Mutating a minibinder against an FCP1 homology domain

The target is an FCP1 homology domain-containing protein from Cytophagales.

Target sequence: MPYRIAFDLDDTLLSPINEFPYEVFPPPRLIKLLGFEPLRIATKNLFKNLKANEIEVWIYTSSFRNKFYIKQLFWLYGIRLDGIINGAIHKQRLKNMQDKPSKFPPAFGIDLLVDNSEGVKMEGQKYRFNVIHIKPQDQLWNQKVINRVMKELM

Starting minibinder: MTFVENVEKKIEFAKEQGVPLAKGMKKLVDEDDDEYPGFYEYVQQNVDDDIIEEEFDGEEDYDDYDADEVEAIVKKAVHEDAAAQ

Folding the sequences together gives this model.
Amino acid sequence: MPYRIAFDLDDTLLSPINEFPYEVFPPPRLIKLLGFEPLRIATKNLFKNLKANEIEVWIYTSSFRNKFYIKQLFWLYGIRLDGIINGAIHKQRLKNMQDKPSKFPPAFGIDLLVDNSEGVKMEGQKYRFNVIHIKPQDQLWNQKVINRVMKELM
Amino acid sequence: MTFVENVEKKIEFAKEQGVPLAKGMKKLVDEDDDEYPGFYEYVQQNVDDDIIEEEFDGEEDYDDYDADEVEAIVKKAVHEDAAAQ
């Protein structure tokens, strides 16, 4: 089974408050004209590199953005996602779990979760799943993700 | 499909579904106003999610397009819809 990495959206790849620079192409103004949110700079190159290494790339967001919106958003950047988990899918999958974490990658076969949340980082320790904690201000986040994945594939 | 082809496909789809582009998009065409939904968001708001999800699942290539040209394509479509009403 291919290695599967998942990415959070809010404050990780998308920013409602413009916390990080965006991909320059397509231009952010055009993305907004089409009705979408601009994507964090370096995401295109990172996802291209991950997929070139036969790594599955998923989105795992607690938000309720529908799957079609998320699929189209990434498609506008030339990115084909291997999977999408939104708040509804998360809630349904974990409906029978007594102590529900805010994210639970093991339920979806996810080997590594990229997330900005301190709470998710702590949940990774509690529930024994791999999290790489990436802040909106981290200008080397893409290299940190690549380095972590390549280390784990050894 | 290229980015331009994707935009054109979305416009054709909206027309086929009877989406009234001018009604929801006039301010976007005449003014740069973030209070109105963007083109794809407006189309999605006016079409059944089941139909949209299956129609737009394909391979894409977004290299080498003129962003000003794409903006003009969307605005032209909205203007043409307004003139037909």

Every structure and every effect on binding described here is a computer prediction, not a measurement.

1. F3K, made on the starting design as template, is strongly disfavored by the calculation. Phe3, in the binder's first helix, rests against the target's Leu34 and Leu76, while the lysine variant has no reliable pose. A charge probably suits these oily neighbors poorly.

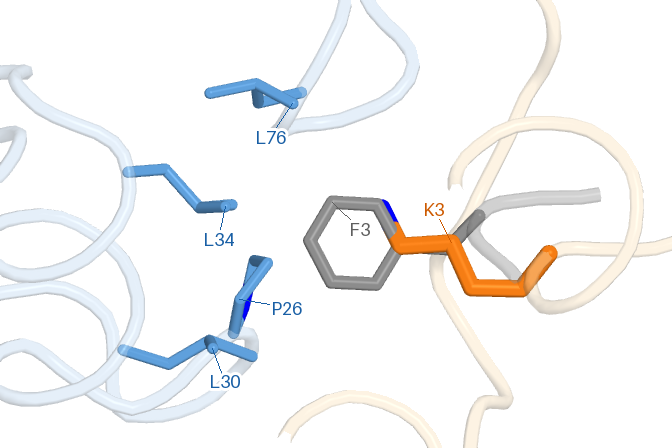
F3K on the template's pose, with the old side chain gray, the new one orange, and target residues, including Leu34 and Leu76, blue. Here and below, any dashes link polar atoms that lie close in one sampled model; the text follows the consensus of the predictions, so the two can differ.

2. With L28N, predicted affinity decreases sharply. Leu28, in the second helix, touches the target's Leu33. Asparagine keeps no lasting contact and the binder shifts, suggesting that nothing here makes up for the lost hydrophobic contact.

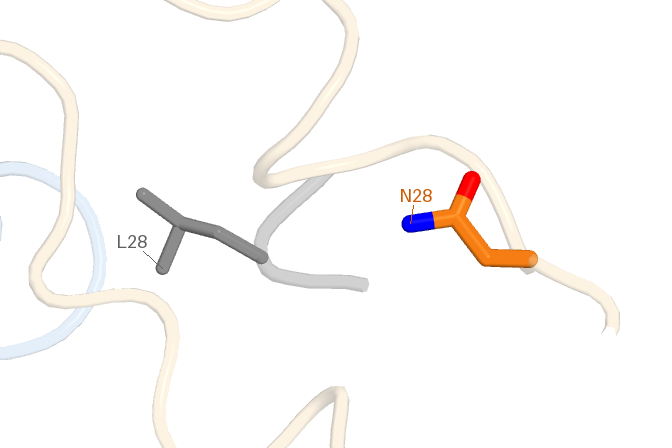
L28N, with the old binder laid onto the new pose and no target residue close enough to draw.

3. V70W is predicted to bind much more weakly. Val70, in the fifth helix, sits against the target's Leu30. Tryptophan gives no dependable pose, plausibly because it is too bulky for the space.

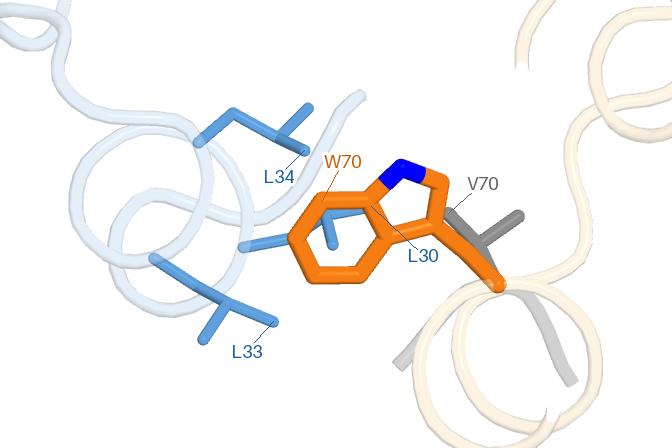
V70W on the template's pose, beside target Leu30, Leu33 and Leu34.

4. The calculation heavily disfavors F39Y. Phe39, in the third helix, lies against target Leu34 and forms a backbone-to-backbone hydrogen bond with Leu33. The variant cannot be placed with confidence, perhaps because its added hydroxyl is crowded or lacks a partner.

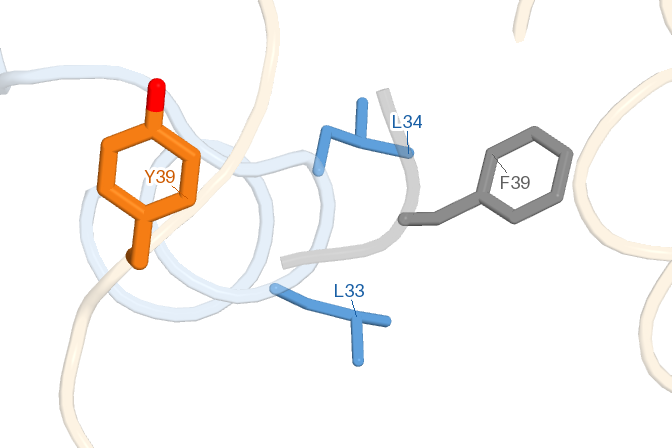
F39Y on the template's pose, beside target Leu33 and Leu34.

5. E41F, I52T, F56Y and E60L together bring a large decrease in predicted affinity, with no reliable pose. In the template, Glu41 only grazes the target and Glu60 has no stable contact, while Ile52 and Phe56 both lean on target Phe68. Making that pair more polar may hurt, though no mutation is isolated.

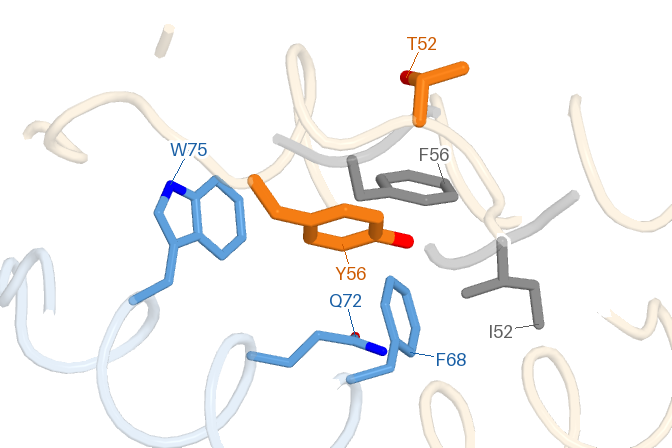
F56Y and I52T near target Phe68, Gln72 and Trp75.

6. The D32N and D57N pair is strongly disfavored by the calculation. These loop aspartates form salt bridges with the target's Arg29 and Lys71, respectively. Asparagine keeps their shape but drops the charge, and no convincing pose remains. Either mutation, or both, could be responsible.

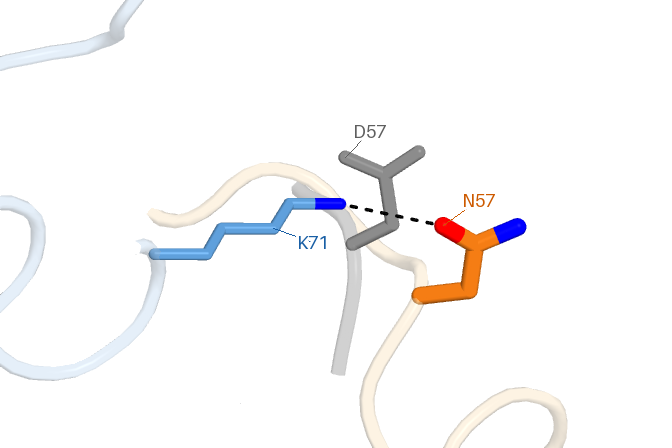
D57N beside target Lys71.

7. D61E is predicted to bind more tightly and becomes the template. Asp61, in a loop, has no lasting contact, whereas glutamate forms a salt bridge with target Arg80, presumably thanks to its longer reach. Elsewhere, binder Phe3 trades Leu34 for Trp75, and binder Leu28 and Asp32 engage target Lys32.

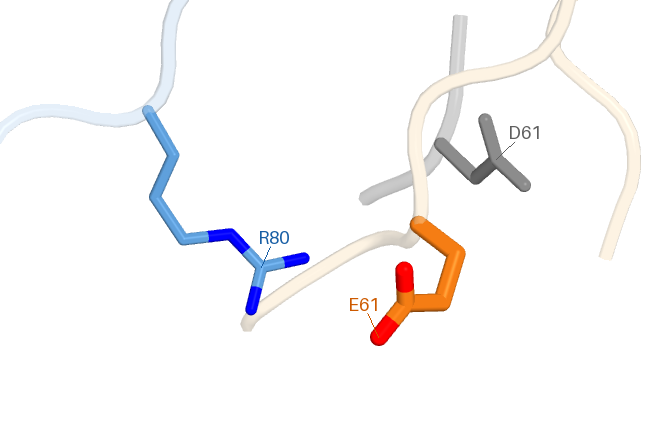
D61E and target Arg80, with the old binder laid onto the new pose.

8. On the new template, L28N is predicted to bind far more weakly. Leu28 now lies against target Lys32, and asparagine leaves the pose uncertain. In this setting, too, the leucine's packing seems to matter.

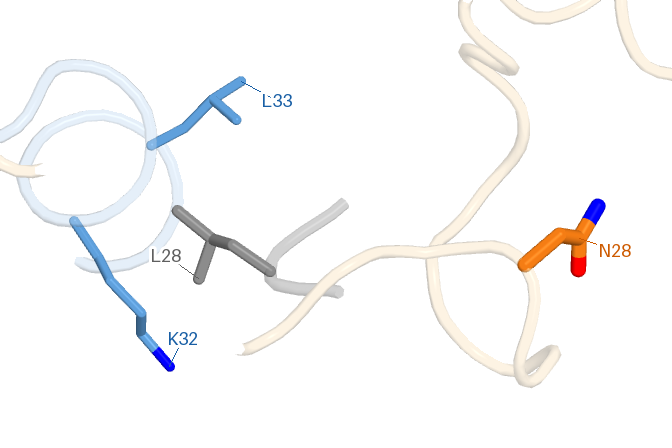
L28N on the template's pose, near target Lys32 and Leu33.

9. Predicted affinity decreases steeply with L28E and E59D, and no trustworthy pose emerges. The first replaces the leucine touching target Lys32 with an acid. The second shortens a loop glutamate that pairs with target Arg80. Lost packing or lost reach could explain the result.

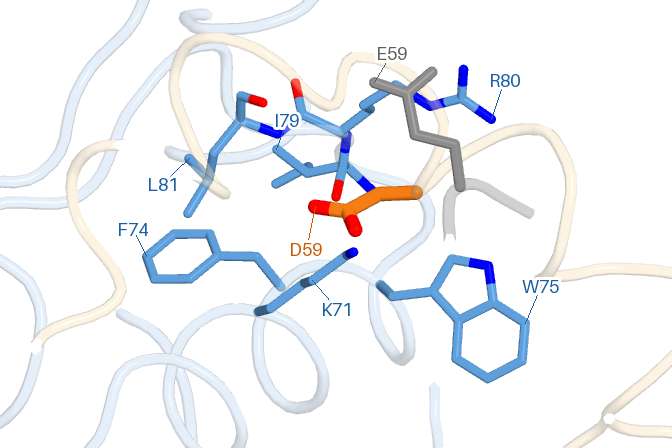
E59D on the template's pose, near target residues including Lys71, Trp75 and Arg80.

10. F3K on this template is heavily disfavored by the calculation. Phe3 now nestles against the target's Trp75 and Leu76, and lysine again yields no dependable pose. The position appears to need a nonpolar side chain.

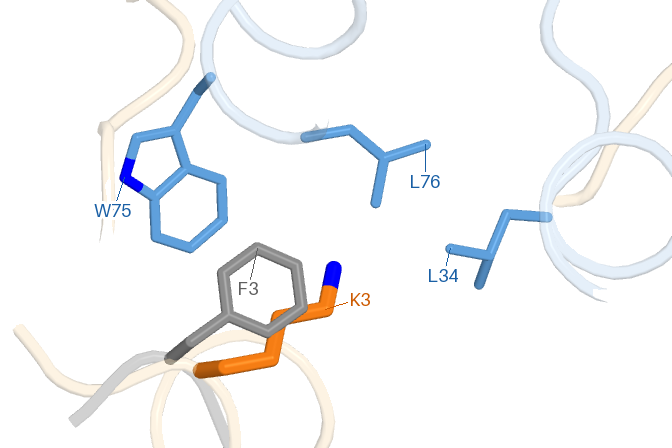
F3K on the template's pose, beside target Leu34, Trp75 and Leu76.

11. L28A is predicted to bind much more weakly. Alanine, probably too short, loses the leucine's contact with target Lys32. Binder Asp32 also loses its salt bridge to that lysine, and binder Tyr40 and Glu71 stop packing against Gln72 and Arg29, respectively.

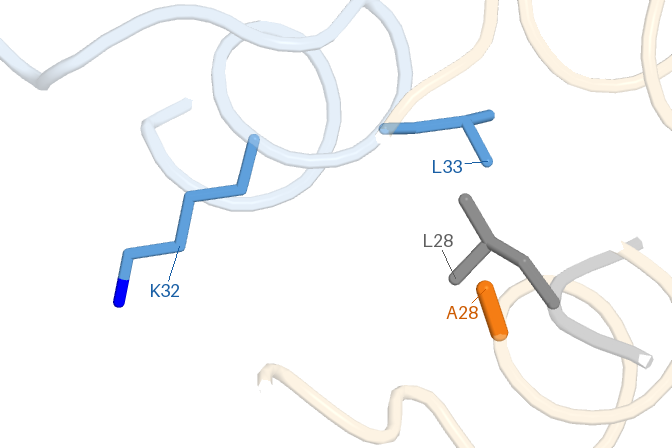
L28A near target Lys32 and Leu33.

12. Combining G38W, D57Q, G58Q and Y62L decreases predicted affinity greatly, leaving no reliable pose. These loop mutations enlarge glycines that skim the target, neutralize the partner of target Lys71, and remove the ring lying on target Gly78. Glycine allows backbone turns that other residues resist, but the cause cannot be singled out.

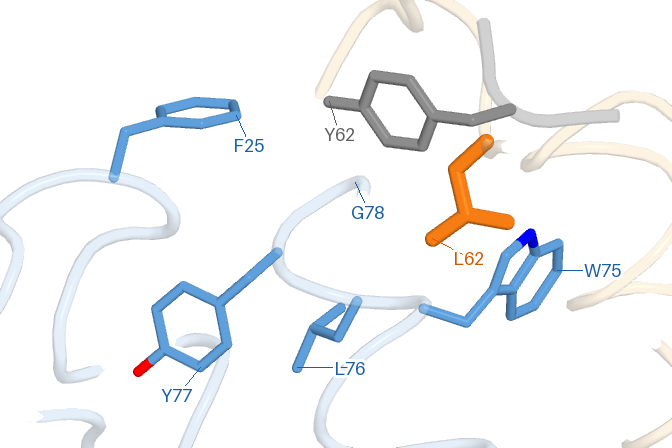
Y62L on the template's pose, near target residues including Trp75 and Gly78.

13. F3M with D32G is favored by the calculation, and both are carried forward. Met3 keeps the contacts with target Trp75 and Leu76, so a flexible nonpolar chain can apparently replace the ring. Gly32 gives up a salt bridge to target Lys32, as does binder Asp34, and binder Phe39 stops packing on Leu34. These contacts do not explain the gain.

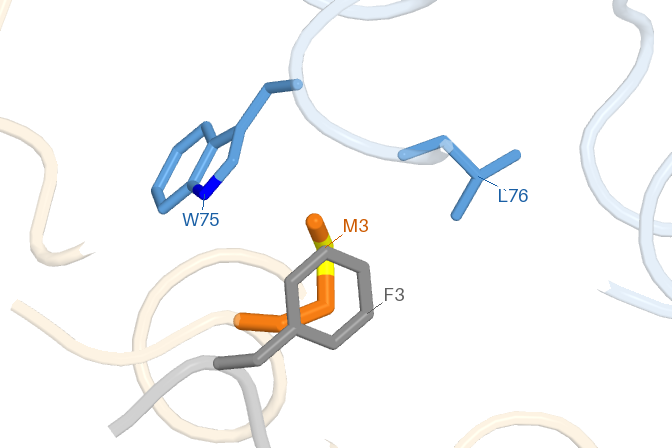
F3M beside target Trp75 and Leu76.

14. A design carrying G38V, Y62D, Y65V and E71M is predicted to bind far more weakly and has no credible pose. In the template, Gly38 brushes the target, Tyr62 covers Trp75 and Gly78, and Tyr65 touches Phe25 and Leu76 while hydrogen bonding to the Leu76 backbone. Binder Glu71 pairs with target Arg29. Losing the tyrosine rings may be costly, but none of the mutations is tested alone.

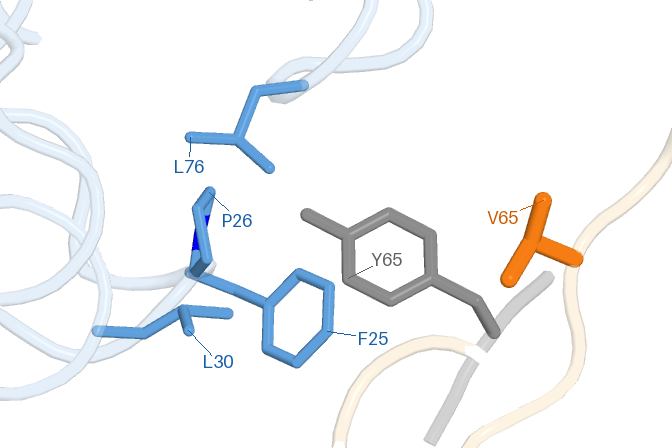
Y65V on the template's pose, near target Phe25, Pro26, Leu30 and Leu76.

15. With N6Q, K10M, L28N and F39L, predicted affinity increases, making this the template. In the first helix, Gln6 stays against target Trp75 and adds a hydrogen bond to Gln72, while Met10 packs on Phe68 where lysine only grazed Gln72. Leu39 keeps the backbone bonds to target Leu33 and Leu34 and restores packing on Leu34. Asn28 exchanges the leucine's packing for a hydrogen bond to the target's Lys32 backbone. L28N was strongly disfavored alone, so its effect seems to depend on the surrounding sequence, and the credit belongs to the set.

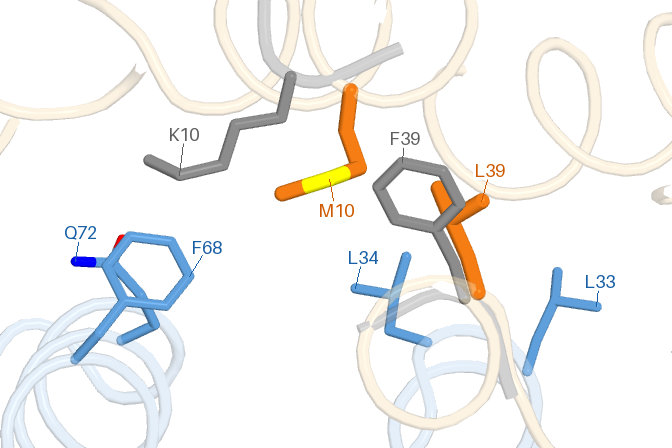
F39L and K10M with target Leu33, Leu34, Phe68 and Gln72.

16. E53Q, Y62F, A67V and E71Q leave predicted affinity about the same, and the template stays. Position 53 remains at the fringe of the interface. Phe62 retains target Trp75, Ile79 and Arg80 but loses Gly78, and Val67 adds Leu30 to the alanine's contacts with Phe25 and Pro27. Binder Gln71 keeps Leu33, but both it and Asp68 lose their salt bridges to target Arg29. Gains and losses may cancel.

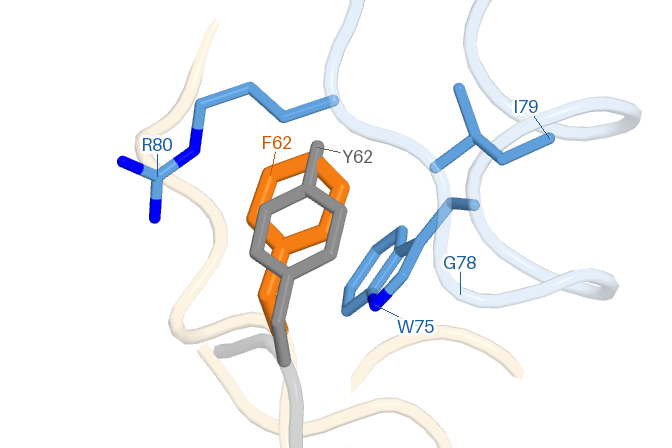
Y62F beside target Trp75, Gly78, Ile79 and Arg80.

17. M10A, E60A, Y62R and A67V are together disfavored by the calculation. Ala10 no longer reaches target Phe68. Ala60 still touches Trp75 but lacks the glutamate's salt bridge to Lys71 and hydrogen bond to Gln72. Arg62 hydrogen bonds to the Gly78 backbone yet abandons Trp75, Ile79 and Arg80. Val67 again reaches Leu30, so the losses at the other positions are the likelier cause.

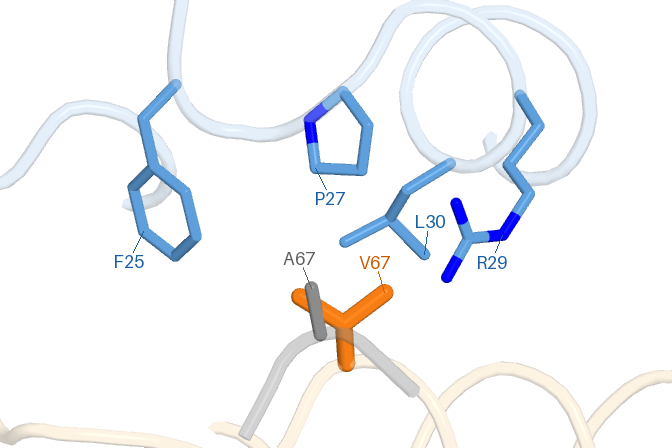
A67V near target Phe25, Pro27, Arg29 and Leu30.

Design 15 is the best overall. It carries F3M, N6Q, K10M, L28N, D32G, F39L and D61E, has a confidently modelled interface, and is predicted to bind much more tightly than the starting design.

Final minibinder: MTMVEQVEKMIEFAKEQGVPLAKGMKKNVDEGDDEYPGLYEYVQQNVDDDIIEEEFDGEEEYDDYDADEVEAIVKKAVHEDAAAQ

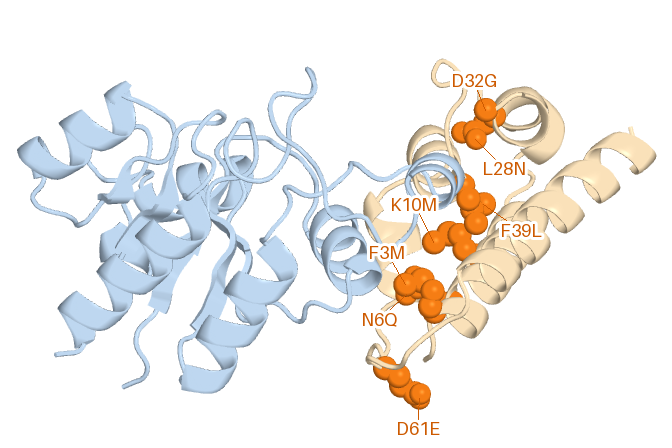
The final complex, with the target pale blue, the binder pale orange, and side chains that differ from the start as orange spheres.

The predictions favor a binder that covers the hydrophobic faces of two target helices, one bearing Leu30, Leu33 and Leu34 and the other Phe68, Trp75 and Leu76. Binder position 3 suits methionine or phenylalanine, position 39 leucine or phenylalanine, and position 70 a compact residue such as valine. Met10, Tyr40, Ile52 and Phe56 gather around target Phe68, while the backbones of binder residues 39 and 40 hydrogen bond to the target at Leu33 and Leu34. An aromatic ring at 62 appears preferable, although it is only ever changed alongside other residues.

Around this core, the favored designs place acids near the target's basic residues, with binder Glu60 meeting Lys71, Asp34 meeting Lys32, and Asp68 and Glu71 meeting Arg29. Glutamate is favored over aspartate at 61, even though it ends up bonding to target Trp75 through a backbone hydrogen bond instead of pairing with Arg80. Not every salt bridge seems essential, as designs 13 and 16 show.

The calculations argue against lysine at 3, tyrosine at 39 and tryptophan at 70, and more tentatively against neutralizing Asp57 or enlarging Gly38. At position 28 they favor keeping leucine, with asparagine accepted only in the company of other mutations.